The target was gp15, the head completion protein of Bacillus phage SPP1: MDIQRVKRLLSITNDKHDEYLTEMVPLLVEFAKDECHNPFIDKDGNESIPSGVLIFVAKAAQFYMTNAGLTGRSMDTVSYNFATEIPSTILKKLNPYRKMAR

The starting design was a 67-residue minibinder: PSLFERLARLVLELFRRAFAGRINAATRRLRASAERDLEEMQARGETETPRGRLLERMFSMVARRMQ

Here is the predicted structure of the unmutated complex.
């Protein structure tokens, strides 16, 4: 997965977080596939991630980057509950891509 | 806090330390605690959810970075 699209969506213009994004973006793509019950594979067998799913990946990567303190923000006890789970406002971005679980 | 929340907090702290280059004895103790929590989650089947698998994969990634 090329992190440049994620960086553009997040308006990141430097390489300070490239190592983090290189590791985290693939994990969040797999999470989206799991959550949607959808491998996002086109008929030729190639991965085809919809733009809306990529927006979800970018926002979730930003959420964890902030909560792990990689942006320089301190984390305190008050914000910790929000730090442990992807917010529903971000999760809802996957809704159009969800398939029914059997 | 739930087992999921406890592990998530440990994984985020490990991220912070690993990406800051602060891998010391205290960091390794945190990793051991996270590993125990992950094993408990696995035993309960809680890693078989999308969120549980994500957390498991995040731990594996940070643990690999600490080597």
């Amino acid at each position: 997965m090329d992190i440049q699209r994620v960086k553009r969506l997040l308006s990141i213009t430097n390489d300070k977080h490239d190592e983090y994004l290189t590791e985290m973006v693939p994990l969040l793509v797999e999470f989206a596939k799991d959550e949607c019950h959808n491998p996002f594979i086109d008929k030729d067998g190639n991965e085809s991630i919809p733009s809306g799913v990529l927006i979800f990946v970018a926002k979730a990567a930003q959420f964890y980057m902030t909560n792990a303190g990689l942006t320089g923000r301190s984390m305190d006890t008050v914000s910790y509950n929000f730090a442990t789970e992807i917010p529903s406002t971000i999760l809802k971005k996957l809704n159009p891509y969800r398939k029914m679980a059997r | 806090p739930s087992l999921f929340e406890r592990l998530a907090r440990l994984v985020l702290e490990l991220f912070r330390r690993a990406f800051a280059g602060r891998i010391n004895a205290a960091t390794r103790r945190l990793r051991a605690s996270a590993e125990r929590d992950l094993e408990e989650m696995q035993a309960r089947g809680e890693t078989e959810t999308p969120r549980g698998r994500l957390l498991e994969r995040m731990f594996s990634m940070v643990a690999r970075r600490m080597q």

The site centred on a hydrophobic patch of target M24, L27, L28, F31 and Y64, bordered by acidic E19, E23, D34 and E35 and by loops carrying L70 and F82 to I86. The binder met it with helices 1 and 3. All structures and binding changes were a model's predictions, and none was measured. Each mutant was made from the best binder so far, its parent, and position numbers refer to the binder.

The first mutant combined A to S at position 8, F to M at 15, R to A at 44 and R to Q at 51. Binder A8 had touched target T84, and F15 target Y20, M24 and A68. Predicted affinity fell sharply. The binder could not be placed reliably, so its contacts offered no explanation.

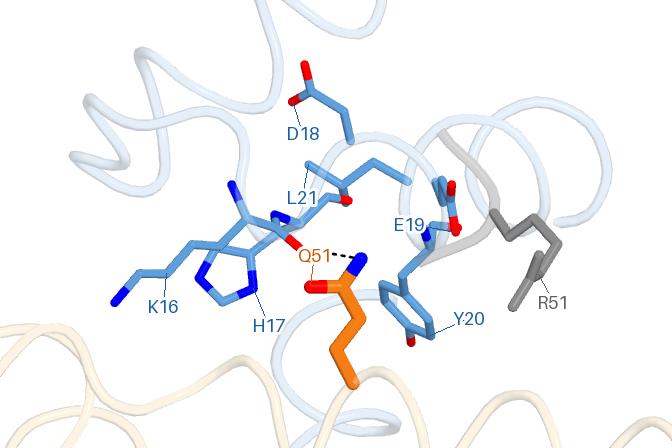
R to Q at position 51, with the parent overlaid on the new pose near target K16 to L21 (old side chain gray, new orange, target blue). The close-ups each come from a single predicted structure, whose polar contacts are dashed; only those that persist from model to model count as bonds in the text.

Next came L to M at position 12, F to W at 19, R to Y at 51 and R to I at 65. Binder L12 had rested on target Y64, and R65 had paired with target E19. Predicted affinity held level, and the parent was kept. Binder M12 added target A68 and F82, and Y51 hydrogen-bonded to the target's I86 backbone, perhaps offsetting the lost salt bridge.

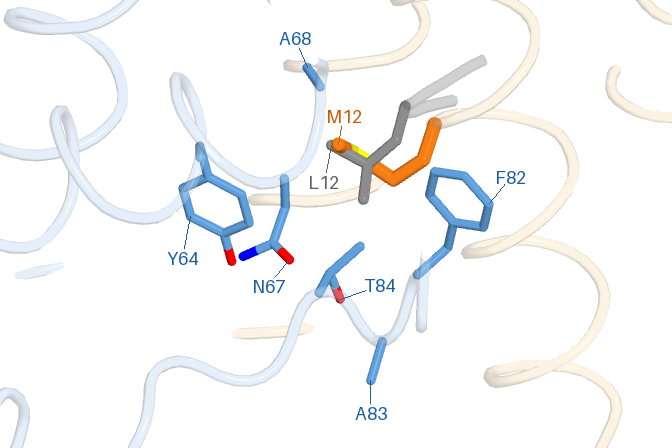
L to M at position 12, beside target Y64, A68 and F82.

The third mutant carried A to G at position 8, R to H at both 16 and 51, and V to L at 62. Binder R16 had lain against target A68, while R51 only grazed target F31 and E85. Predicted affinity rose, and this became the parent. Binder H51 nestled among target F31, E85, I86 and L91, bonding to the I86 backbone, and H16 bonded to the target's A68 backbone. Compact rings may have suited these backbone groups better than flexible arginines, though no mutation was tested alone.

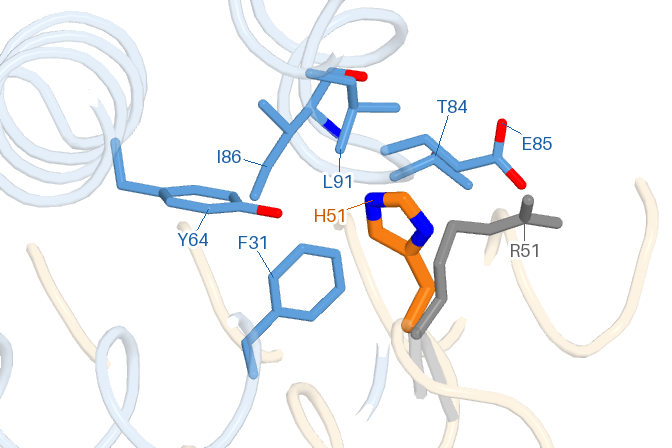
R to H at position 51, among target F31, E85, I86 and L91.

G to R at position 8 was then joined by H to R at 16, D to T at 37 and H to Q at 51. Of the old residues, only the histidines had made steady contacts. A large fall in predicted affinity followed. Binder R8 paired with target E85, but both histidine backbone bonds vanished. The bulk at position 8 may also have shifted helix 1.

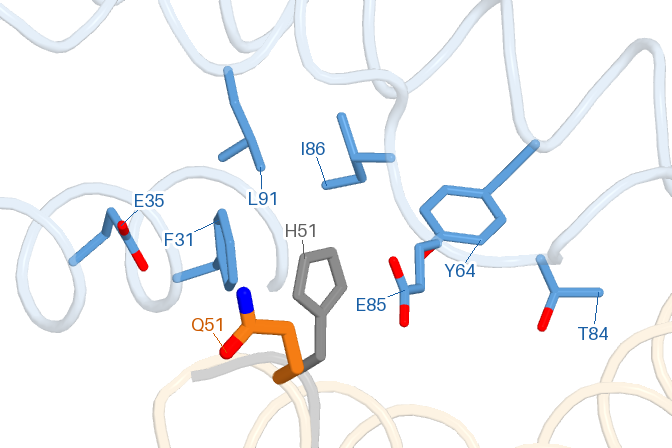
H to Q at position 51, near target F31, E85 and I86.

Helix 3 received H to W at position 51 and L to F at 54, where leucine had contacted target L27, L28, F31 and Y64. Predicted affinity fell steeply. Both rings reached the target, but binder W51 lacked the backbone bond and M58 lost target Y64, suggesting that the larger pair crowded the interface.

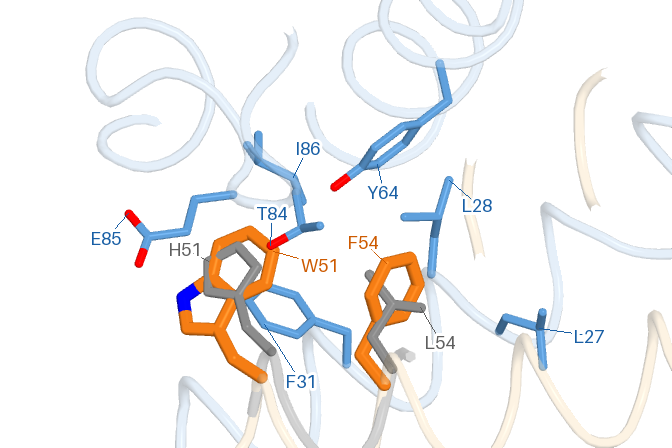
H to W at position 51 and L to F at 54, with target L27, F31, Y64 and I86.

Another mutant had F to N at position 4, G to I at 8, R to Y at 53 and L to V at 54. Binder F4 had touched target T84 and E85, and R53 had formed a salt bridge with target D34. Predicted affinity fell far, and no dependable binding mode emerged. Losing a charge while shortening the central leucine was a plausible cause.

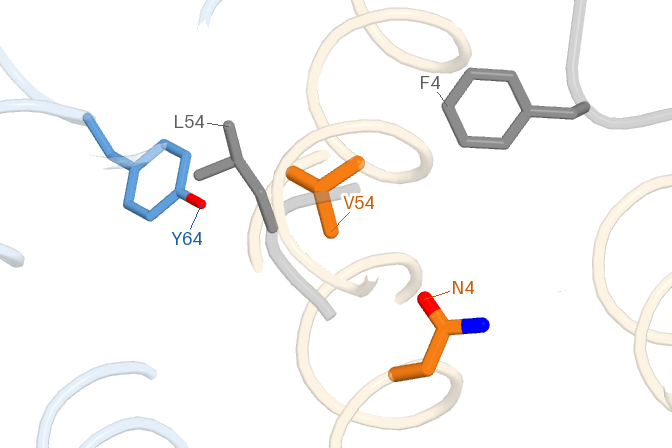
L to V at position 54 and F to N at 4, with the parent overlaid on the new pose near target Y64.

F to A at position 4 accompanied G to A at 8, H to R at 16 and H to M at 51. The histidines had bonded to the backbone of target A68 and I86. The fall in predicted affinity was large. Binder R16 touched target A68 without bonding, and M51 made only glancing contacts, so a looser hold on the site's rim may have contributed.

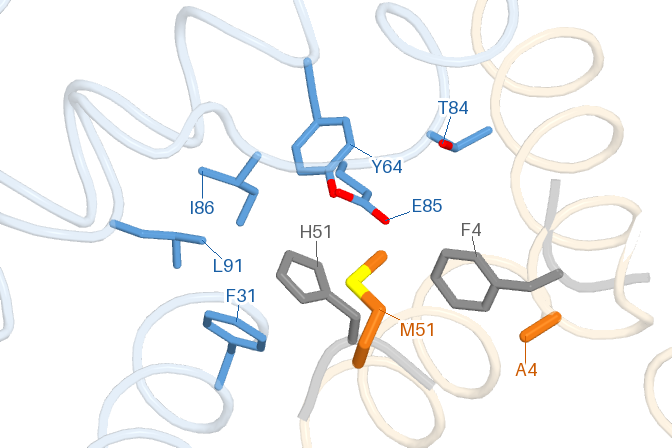
H to M at position 51 and F to A at 4, near target F31, T84 and E85.

The eighth mutant combined G to A at position 8, A to E at 26, S to E at 33 and M to F at 61. Only M61 had made steady contacts, with target E23 and L27. Predicted affinity fell. Binder F61 lost target L27, perhaps because a rigid ring fitted less readily than methionine, although A8 also came against target T84.

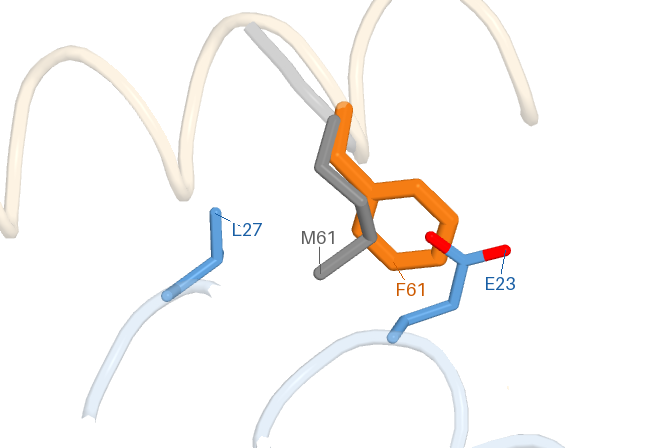
M to F at position 61, beside target E23 and L27.

Helix 3 next took P to K at position 50, H to N at 51, L to W at 54 and R to N at 57. The first three had all touched target F31, while R57 paired with target D34. Predicted affinity fell heavily, leaving the binder's placement uncertain. Hydrophobic packing and charge pairing were probably disturbed together.

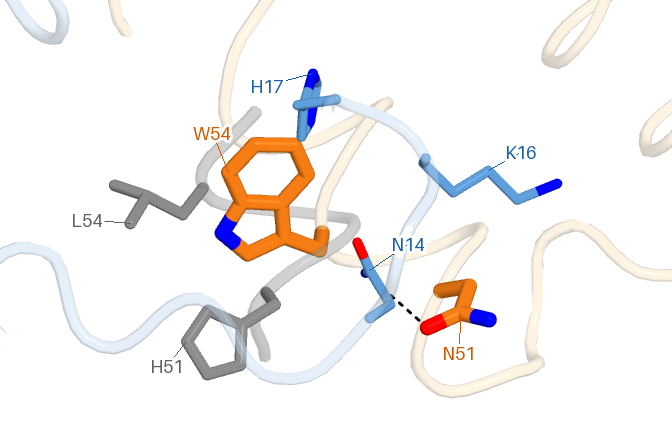
H to N at position 51 and L to W at 54, with the parent overlaid on the new pose near target N14, K16 and H17.

L to F at position 12 came with R to H at 53, R to Y at 57 and M to R at 61. Both old arginines had formed salt bridges with target D34. Predicted affinity fell sharply, without a reliable docked structure. Removing both partners of that aspartate, and putting a charge near target L27, could have accounted for it.

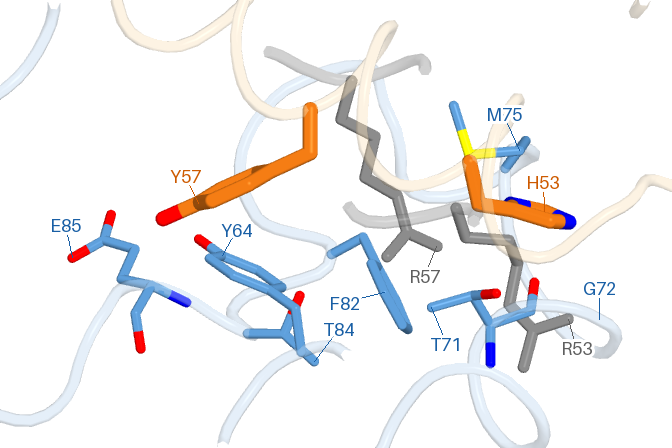
R to Y at position 57 and R to H at 53, with the parent overlaid on the new pose near target Y64, M75 and F82.

The next mutations were F to S at position 4, R to Q at 9, E to D at 13 and R to Q at 22. Binder F4 had touched target T84 and E85, and R9 target Y80. Predicted affinity rose slightly, and all four were carried forward. Binder Q9 bonded to the target's F82 backbone and H16 added a bond to target G69. These gains may have just outweighed H51 losing target F31 and I86.

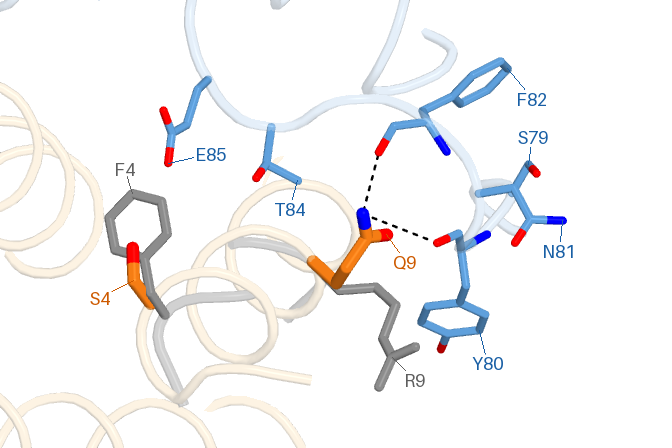
R to Q at position 9 and F to S at 4, near target Y80, F82, T84 and E85.

Around the end of helix 1 came F to I at position 15, F to M at 19, A to I at 20 and G to R at 21. The phenylalanines had covered a surface including target Y20, M24 and L70. Predicted affinity fell greatly, and the modelled complex was unreliable. Removing both rings at once may have left that surface poorly covered.

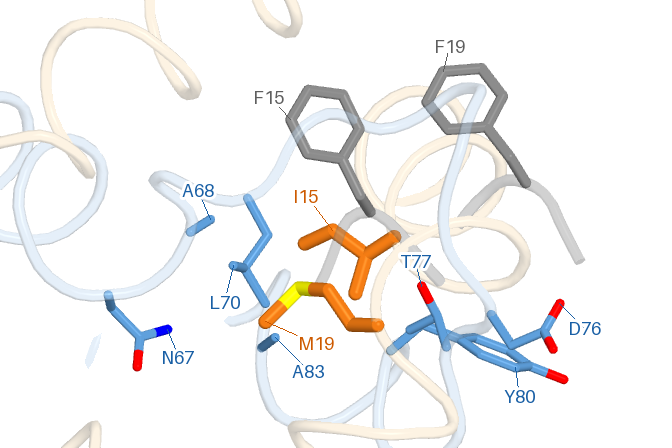
F to M at position 19 and F to I at 15, with the parent overlaid on the new pose near target N67, A68 and L70.

L to K at position 10 was paired with F to M at 15. Binder L10 had no steady partner, whereas F15 had touched target Y20, M24 and A68. A slight rise in predicted affinity made this the parent. Binder M15 kept those partners, while M58 gained target Y64 and M61 target M24. The flexible methionine possibly let helix 3 settle closer, though the lysine could also have contributed.

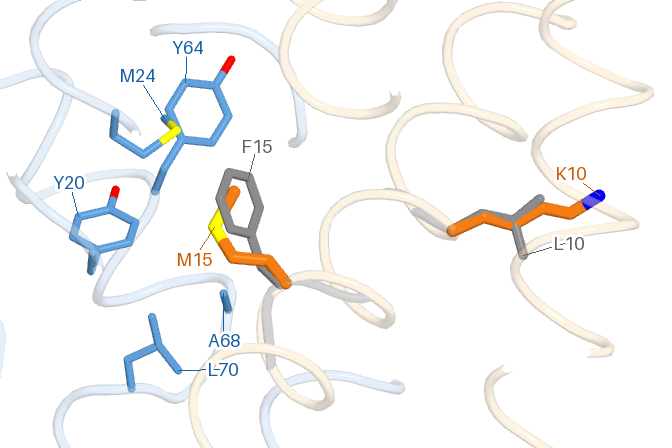
F to M at position 15 and L to K at 10, with target Y20, M24 and A68.

The fourteenth mutant carried L to M at position 12, P to E at 50, H to S at 51 and M to L at 58. Binder P50 had sat against target F31, D34 and E35, and M58 against target M24 and Y64. Predicted affinity fell steeply, and no trustworthy placement was found. Repulsion between the new glutamate and the target's acidic edge was one possible cause.

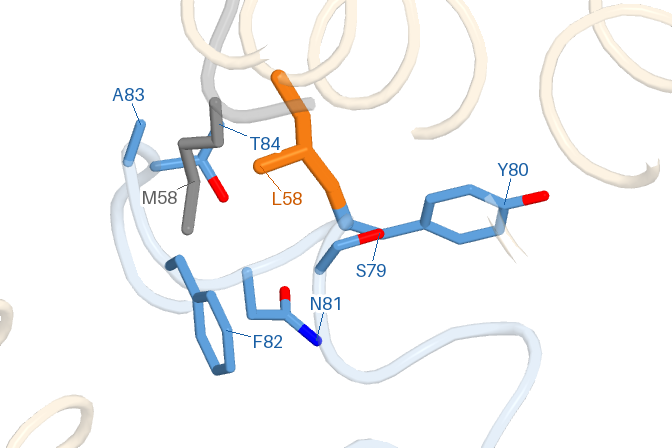
M to L at position 58, with the parent overlaid on the new pose near target S79 to T84.

Helix 1 then received G to H at position 8, L to N at 12, R to V at 17 and F to W at 19. Binder L12 had contacted target Y64, N67, A68 and T84. Predicted affinity fell. Although binder H8 bonded to the target's T84 backbone, N12 only brushed the surface and Q9 lost its bond. The new polar contacts apparently did not compensate.

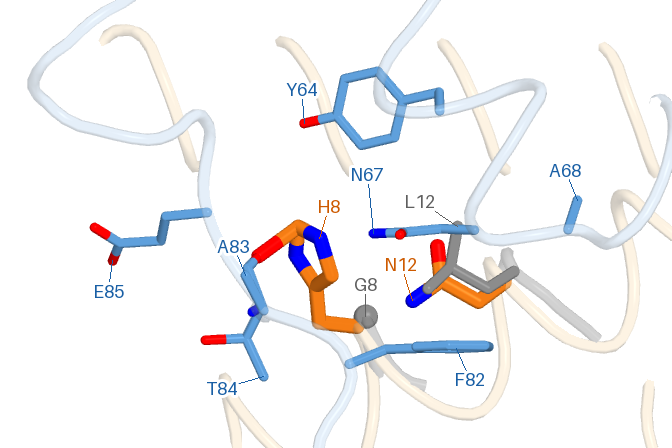
L to N at position 12 and G to H at 8, near target Y64, A68 and T84.

G to D at position 8 was combined with Q to I at 9, H to P at 51 and R to V at 65. Binder Q9 had bonded to target F82, H51 had touched target E85, and R65 had paired with target E19 and E23. Predicted affinity fell a long way, with no clear docking arrangement. Lost polar contacts or a proline distorting helix 3 might have been responsible.

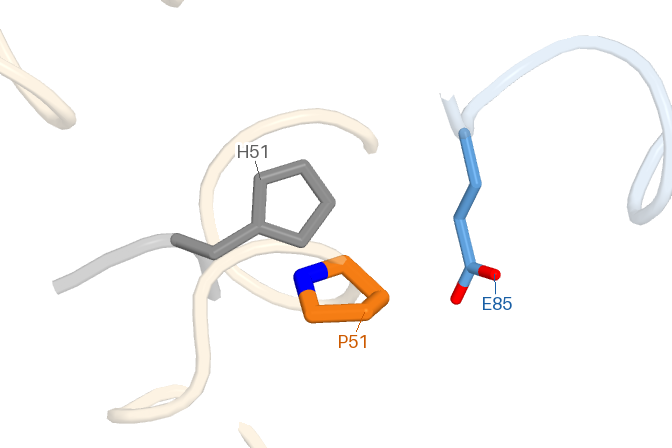
H to P at position 51, with the parent overlaid on the new pose near target E85.

Another mutant joined G to Y at position 8, H to I at 16, L to V at 54 and R to N at 65. Binder H16 had bonded to target A68 and G69, and L54 had occupied the hydrophobic patch. There was a large fall in predicted affinity. The pose was uncertain, but isoleucine's side chain could not hydrogen-bond, and valine probably underfilled the patch.

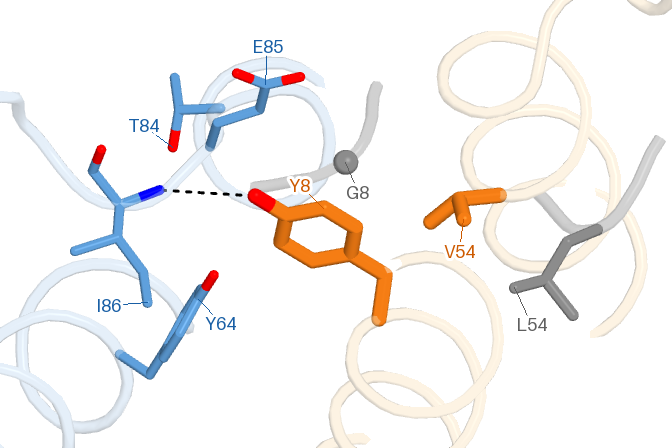
L to V at position 54 and G to Y at 8, with the parent overlaid on the new pose near target Y64, T84 and I86.

E to T at position 5 came with M to I at 15. Binder E5 had skimmed target T84, and M15 had touched target Y20, M24 and A68. Predicted affinity barely moved, and the parent stayed. Binder I15 lost target M24 and Q9 lost its backbone bond, so the contacts did not explain this tolerance.

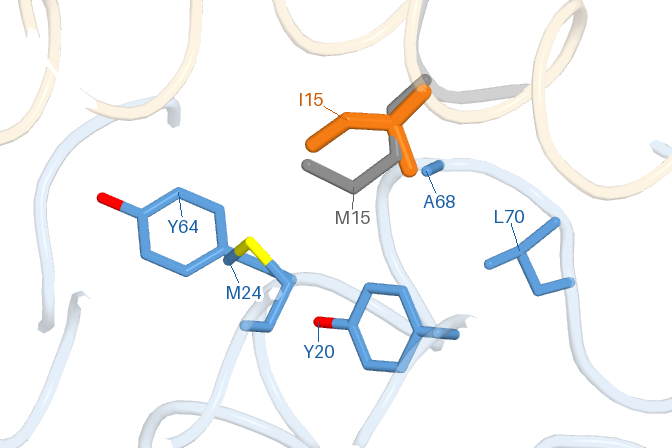
M to I at position 15, beside target Y20, M24 and A68.

Q to R at position 9 was tried with H to R at 16, Q to E at 22 and H to Q at 51. Binder Q9 and H16 had bonded to the target backbone, and H51 had touched target E85. Predicted affinity was essentially unchanged, and the parent was retained. Binder R9 bonded to the backbone of target S79, Y80 and F82, and Q51 to target Y64, perhaps balancing the bonds lost at position 16.

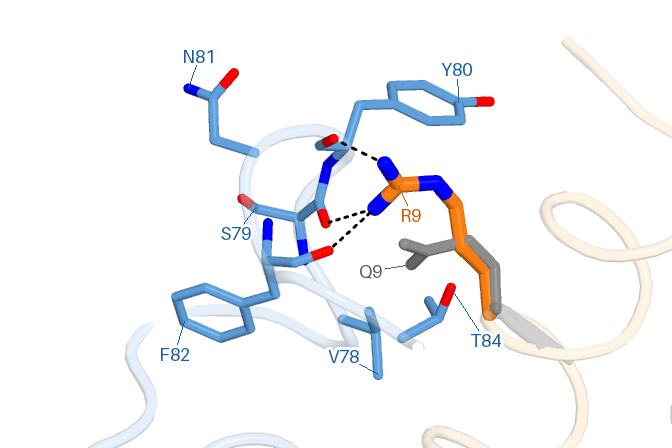
Q to R at position 9, along target V78, S79, Y80 and F82.

The best design was the thirteenth mutant, with predicted affinity far above that of the start: PSLSERLGQKVLDLMHRAFAGQINAATRRLRASAERDLEEMQARGETETPHGRLLERMFSMLARRMQ

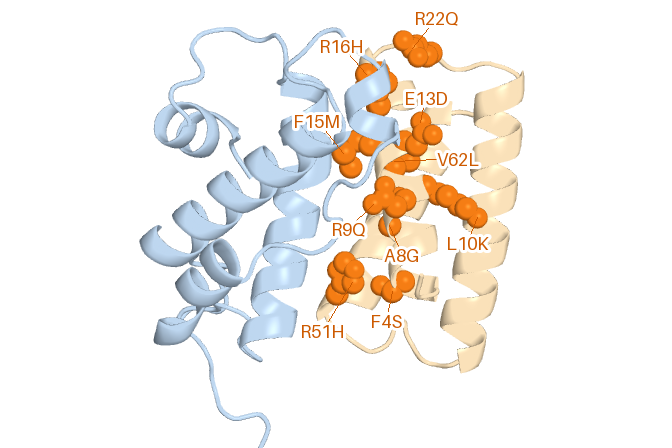
The final complex, with the target pale blue, the binder pale orange and side chains that differ from the start as orange spheres.

The predictions favored a hydrophobic centre with a polar rim, although mutations always came in groups and individual roles remained inferences. On binder helix 3, P50, L54, M58 and M61 covered target M24, L27, L28, F31 and Y64, while R53 and R57 paired with target D34, and the more dispensable R65 with target E19 and E23. On helix 1, the preference was for leucine or possibly methionine at 12, a hydrophobic residue at 15 and an aromatic one at 19. Hydrogen-bond donors at 9 and 16 suited the target's exposed backbone, and histidine at 51 lay against target E85, with glutamine tolerated in one combination.

The predictions argued against replacing glycine at 8, resizing leucine at 54, putting a charge at 50, making 12 polar or removing the arginines facing target D34. They favored moderately sized hydrophobic side chains over the central patch, with positive charges and hydrogen-bond donors around it.